Scientist: The target is a DUF1203 domain-containing protein from Hyphomicrobiales, with this sequence: MPFRIRGIDPAAVAAAFALDDDGLAAIGAVRVIAEAGGGYPCRITLEEAEAGEDLILMNYEHQPASSPYGSRGPIYVRRRGLDRAGPLVLDHVPAQIRTRLLSVRAYDAADMIVEAEVVEGTELEALATAWLARPAIAYLHVHFARRGCFAARVERA

The starting nanobody, numbered sequentially along its chain, is: QVQLQESGGGLVQAGGSLRLSCAASGRTFNIVAMGWYRQAPGKERELVATILITDSAYYADSVRGRFTIARDNAKNTVYLQMNSLNPEDTAVYYCNAALLVTSRRRLEAYWGQGTQVTVSS

Colleague: However plausible they sound, the structures and binding effects here are all computed rather than measured.

Scientist: The first candidate has glycine in place of Arg106, in the binder's CDR3 loop. How does it do?

Colleague: It ranks lower than the start. Neither version settles into a reliable position on the target, so there are no contacts to explain the drop. The start remains the working design.

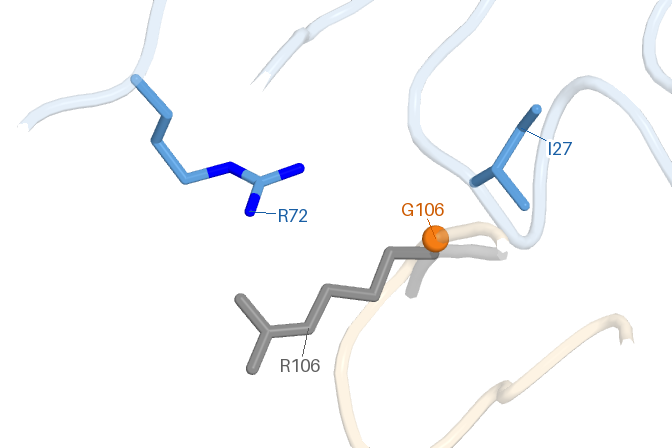
Glycine replaces binder Arg106 near target Ile27 and Arg72, with the old side chain gray, the new residue orange and the target's residues blue. Each close-up shows one of several predicted models, with close polar atoms joined by dashes; the description keeps to bonds found in a majority of the models.

Scientist: What about glutamate in place of Ser56 in CDR2, with arginine in place of Thr102 and lysine in place of Arg106 in CDR3?

Colleague: That ranks far higher and becomes the working design. The nanobody now docks in a well-defined way. Its Glu56 forms a salt bridge with target Arg79, Lys106 forms another with target Glu61, and Arg102 rests against target Ala26. Pairing opposite charges from separate loops plausibly fixes the orientation, but the changes arrive together, so none can claim the credit alone.

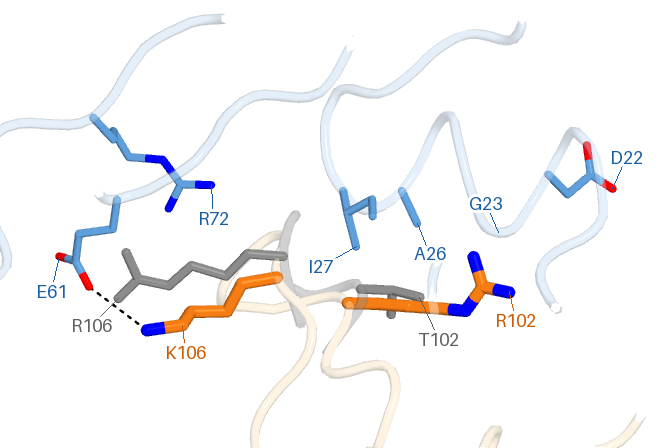
Lysine replaces binder Arg106 and arginine replaces Thr102, shown with target Asp22, Ala26, Glu61 and Arg72.

Scientist: Next is aspartate in place of Asn30 in CDR1, plus aspartate in place of Ile53 and phenylalanine in place of Tyr58 in CDR2.

Colleague: The ranking is about level, so the working design stays. Position 30 has no lasting contact either way, and position 53 only grazes target Ala18. Phe58 keeps the tyrosine's contact with target Leu82 but loses the one with Asp83. Elsewhere, gains and losses may cancel: binder Arg104 picks up a salt bridge with target Glu61, for example, while binder Leu47 loses a backbone hydrogen bond with target Ala85.

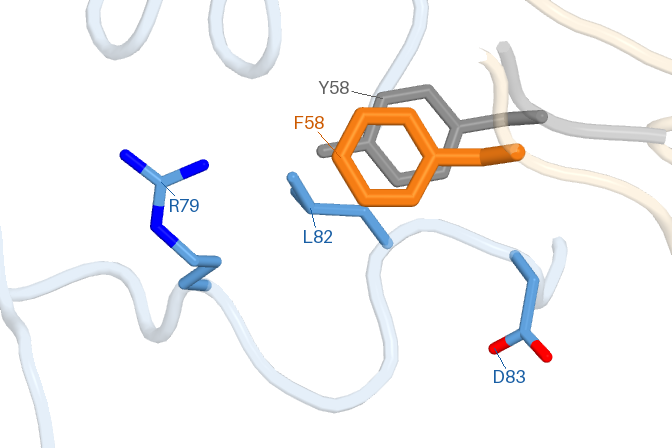
Phenylalanine replaces binder Tyr58 beside target Arg79, Leu82 and Asp83.

Scientist: And alanine in place of Leu107, in CDR3?

Colleague: It is predicted to bind far more weakly, and is dropped. The leucine nestles against target Ala15, Ala16 and Ile27, a nonpolar helical patch. With alanine, the nanobody adopts a different pose, in which that residue meets target Ala18 instead. A lone methyl group probably cannot fill the space, which suggests that the leucine anchors the loop.

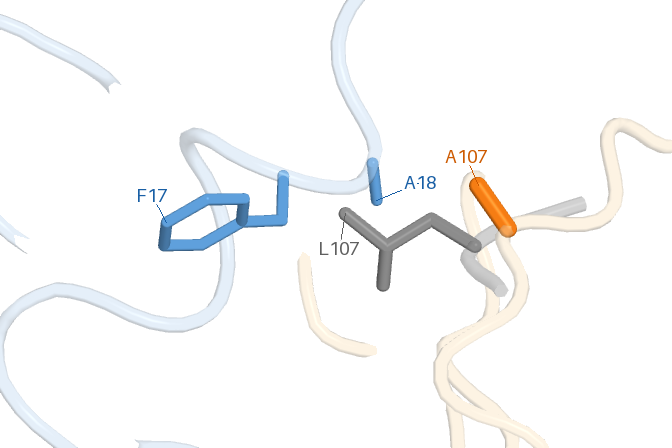
Alanine replaces binder Leu107 near target Phe17 and Ala18, with the old binder laid onto the new pose.

Scientist: What happens with leucine in place of Ala109, further along CDR3?

Colleague: This candidate outperforms the working design in silico and takes over. The alanine has no persistent partner, whereas the leucine reaches target Ala11 and Ala12. Such small side chains leave a flat, nonpolar surface that a larger hydrophobic residue can cover, which likely helps. Binder Glu44 also gains a salt bridge with target Arg6, and binder Arg104 a backbone hydrogen bond to target Arg72.

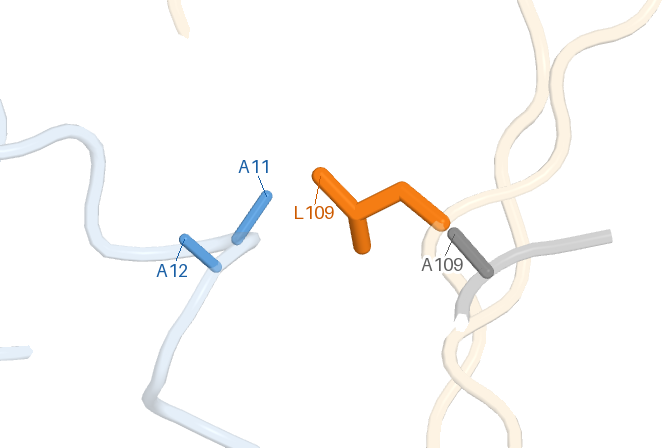
Leucine replaces binder Ala109 next to target Ala11 and Ala12.

Scientist: Now take glycine in place of Ala33 in CDR1, valine in place of Arg102 and aspartate in place of Leu109.

Colleague: Together they rank far lower, and none is kept. Gly33 hardly reaches target Ala15, which the alanine lies against, and Asp109 only brushes target Ala11 and Ala12. Val102 still meets target Ala26, but binder Arg104 and Arg105 lose their backbone hydrogen bonds to target Arg72. Removing a methyl group and putting a charge beside a nonpolar surface could both hurt, though the blame cannot be divided.

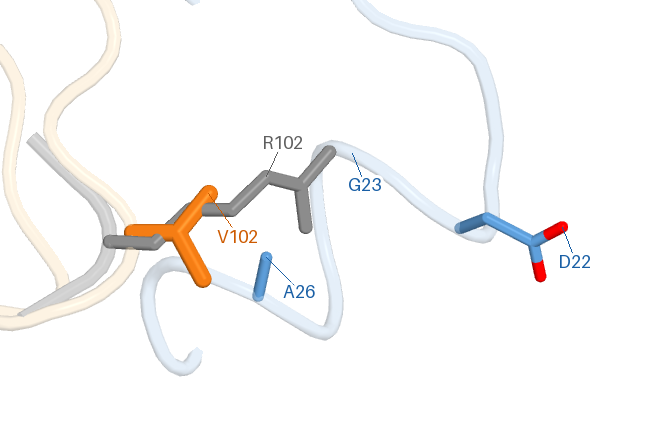
Valine replaces binder Arg102 near target Asp22, Gly23 and Ala26.

Scientist: How does lysine in place of Val32, in CDR1, compare?

Colleague: It is predicted to bind more tightly, so the working design now carries it. The valine touches target Ala15 and Leu19, and the lysine keeps only Leu19. Lysine's hydrocarbon stem can lie along a leucine while its charged tip stays in water, but no new partner appears, so the contacts do not explain the gain.

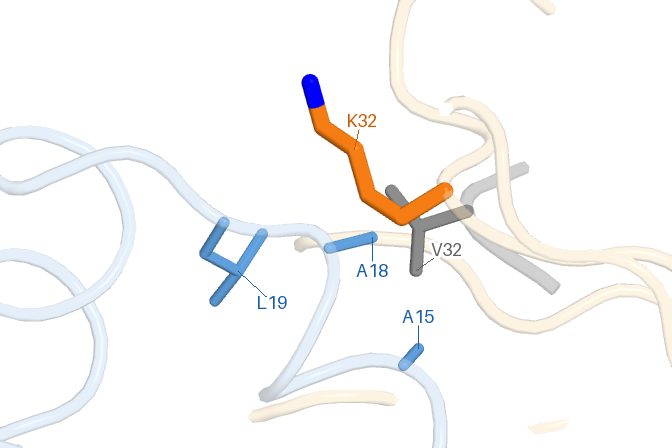
Lysine replaces binder Val32 beside target Ala15, Ala18 and Leu19.

Scientist: Suppose isoleucine goes in place of Leu109.

Colleague: The two rank about equally, and leucine stays. In the working design it lies against target Ala11, which isoleucine touches only lightly. Both are hydrophobic and the same size, so the exact branching seems to matter little.

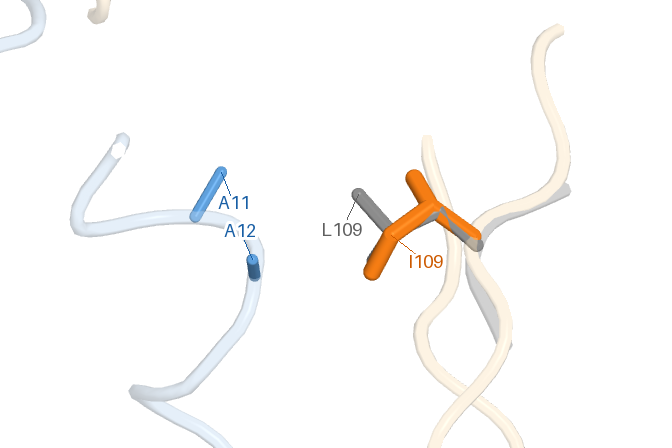
Isoleucine replaces binder Leu109 next to target Ala11 and Ala12.

Scientist: And tyrosine in place of Ile53?

Colleague: There is no real difference in silico, so it is not adopted. Either residue just skims target Ala18, while the neighboring binder Leu52 trades its contact with Ala18 for one with target Ala14. Position 53 appears to lie at the rim, where extra bulk adds little.

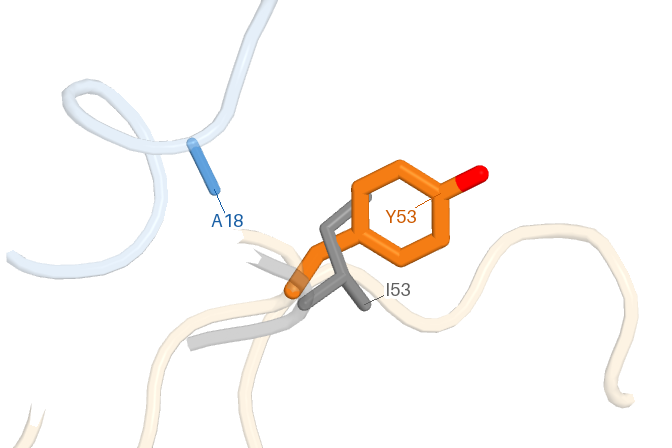
Tyrosine replaces binder Ile53 near target Ala18.

Scientist: What does aspartate in place of Glu56 do?

Colleague: Predicted binding is essentially unchanged, and glutamate stays. The shorter acid still forms the salt bridge with target Arg79, and binder Tyr58 adds a hydrogen bond to that arginine. Either length seems to serve when the negative charge is kept.

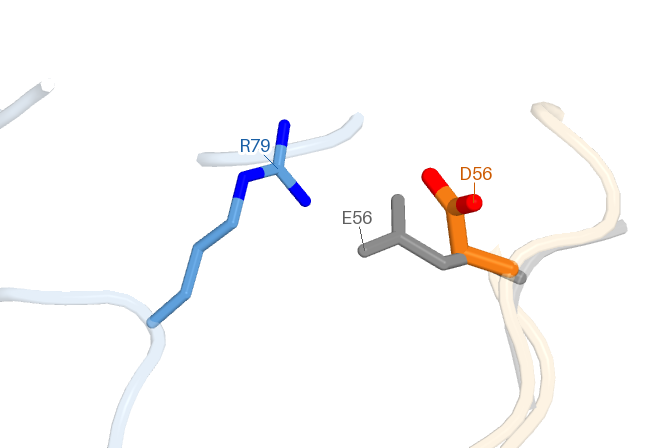
Aspartate replaces binder Glu56 beside target Arg79.

Scientist: Another candidate has valine in place of Ile53, valine in place of Leu100 in CDR3, and proline in place of Leu107.

Colleague: It underperforms by a wide margin in silico and is set aside. No dependable docking remains. In the working design, Ile53 is peripheral and Leu100 only brushes target Gly23, Ala26 and Ile27, while Leu107 sits firmly on its nonpolar patch. Proline shortens that side chain and constrains the backbone, making it the likeliest cause, though it is not tested alone.

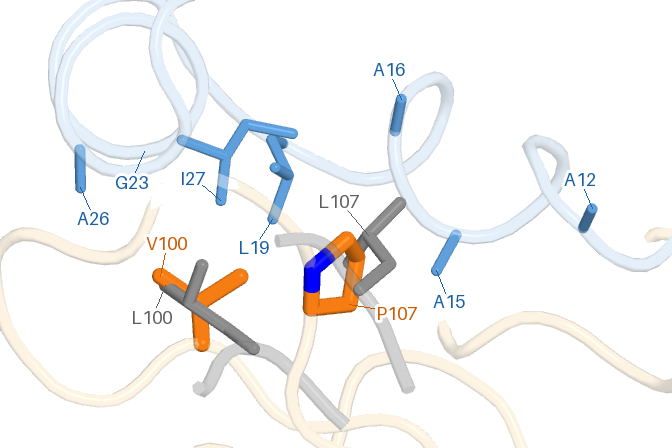
Proline replaces binder Leu107 and valine replaces Leu100, shown with target Ala15, Ala16, Gly23, Ala26 and Ile27.

Scientist: How about valine in place of Lys32, valine in place of Arg102 and arginine in place of Lys106?

Colleague: That combination ranks lower, so the working design holds. Val32 still touches target Leu19, and binder Leu100 gains a contact there. But Val102 gives up the salt bridge that Arg102 now makes with target Asp22, and scarcely reaches Ala26. Arg106 loses the lysine's bridge to target Glu61 and lies against target Arg72, positive beside positive. The backbone hydrogen bonds from binder Arg104 and Arg105 to Arg72 also go. Poorer charge matching is a reasonable inference, although undoing the helpful change at 32 may contribute too.

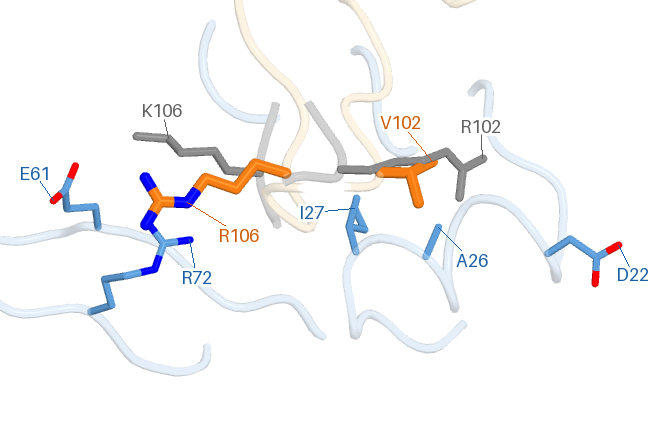
Arginine replaces binder Lys106 and valine replaces Arg102, shown with target Asp22, Ala26, Glu61 and Arg72.

Scientist: Within CDR3, what about asparagine in place of Leu100, tryptophan in place of Arg104 and tryptophan in place of Leu107?

Colleague: Predicted binding is far weaker, and all three are discarded. The nanobody no longer finds a convincing pose, so the light touch of Leu100, the backbone hydrogen bond from Arg104 to target Arg72 and the fit of Leu107 cannot be traced. Two bulky rings may crowd the loop, and asparagine is a polar substitute beside nonpolar residues, but these effects cannot be separated.

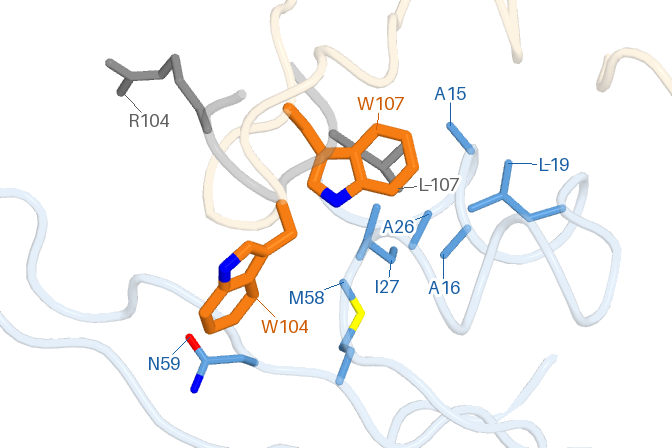
Tryptophans replace binder Leu107 and Arg104, shown with target Ala15, Ala16, Ile27, Met58 and Asn59.

Scientist: And asparagine in place of Tyr58?

Colleague: It underperforms in silico, so tyrosine stays. Asn58 keeps the contact with target Asp83 but loses Leu82, and binder Leu52 comes away from target Phe17. The candidate with phenylalanine here retains Leu82 and ranks level, so the aromatic ring probably matters more than the hydroxyl.

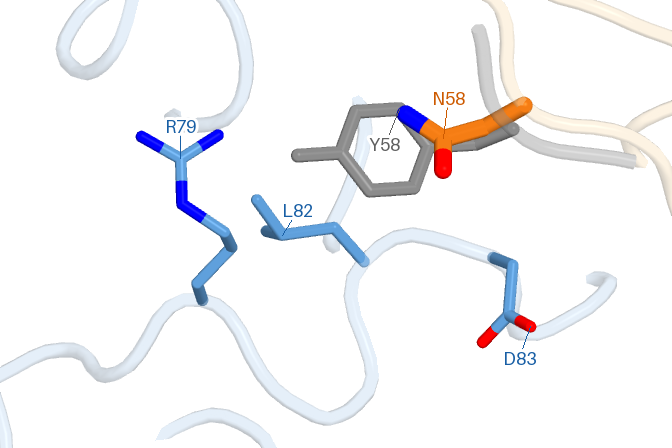
Asparagine replaces binder Tyr58 beside target Arg79, Leu82 and Asp83.

Scientist: What about tyrosine in place of Leu107?

Colleague: It ranks far lower and is not kept. Where leucine fits against target Ala15, Ala16 and Ile27, tyrosine leaves the nanobody with no clear docking position. Since alanine alone also fares much worse, the site seems to need a particular size and shape, with a rigid ring no substitute for a medium aliphatic chain.

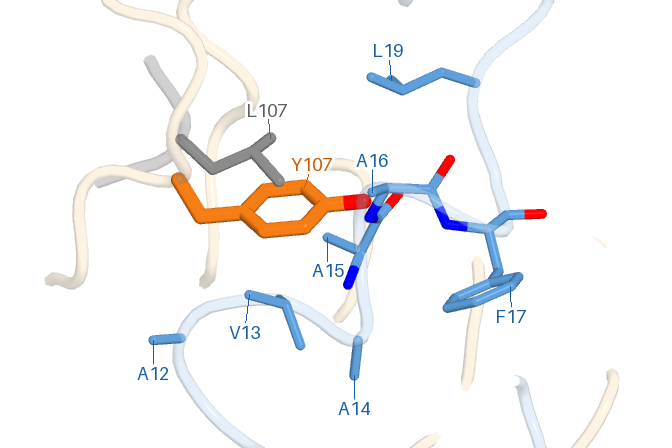
Tyrosine replaces binder Leu107 near target Ala15, Ala16 and Leu19, with the variant laid onto the earlier design's pose.

Scientist: Which design comes out best overall?

Colleague: The one carrying Lys32, Glu56, Arg102, Lys106 and Leu109. It ranks far higher than the start and has a confidently predicted interface. Its sequence is: QVQLQESGGGLVQAGGSLRLSCAASGRTFNIKAMGWYRQAPGKERELVATILITDEAYYADSVRGRFTIARDNAKNTVYLQMNSLNPEDTAVYYCNAALLVRSRRKLELYWGQGTQVTVSS

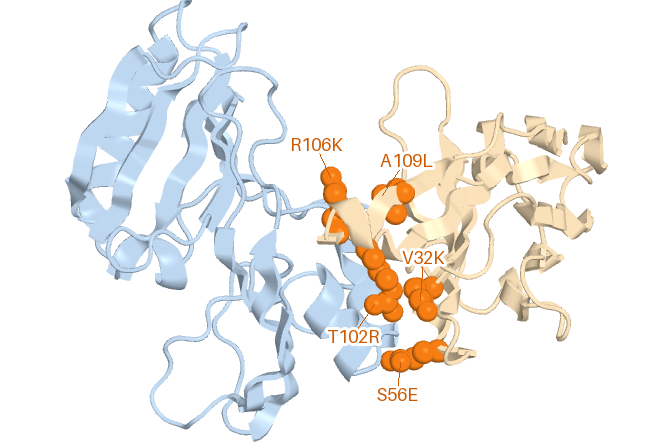
The whole final complex, with the target pale blue, the binder pale orange and the side chains that differ from the start as orange spheres.

Scientist: So what does this target want from a binder?

Colleague: The predictions favor nonpolar cover for its alanine-rich helical surface. That means leucine at binder position 107 against target Ala15, Ala16 and Ile27, and leucine or isoleucine at 109 by target Ala11. Binder Ala33 and Leu52 extend that cover, and lysine is preferred to valine at 32, beside target Leu19. An aromatic ring at 58 suits target Leu82, while framework Leu47 pairs its backbone with that of target Ala85.

Around this core they favor matched charges: an acid at binder 56 for target Arg79, Arg102 for target Asp22, Lys106 for target Glu61 and framework Arg64 for target Asp83, with binder 104 and 105 making backbone hydrogen bonds to target Arg72. Binder positions 30 and 53 look tolerant. The clearest things to avoid are shrinking or enlarging Leu107 and losing the ring at 58. On the less direct evidence of combined changes, also avoid a charge at 109 and an arginine at 106 that crowds target Arg72.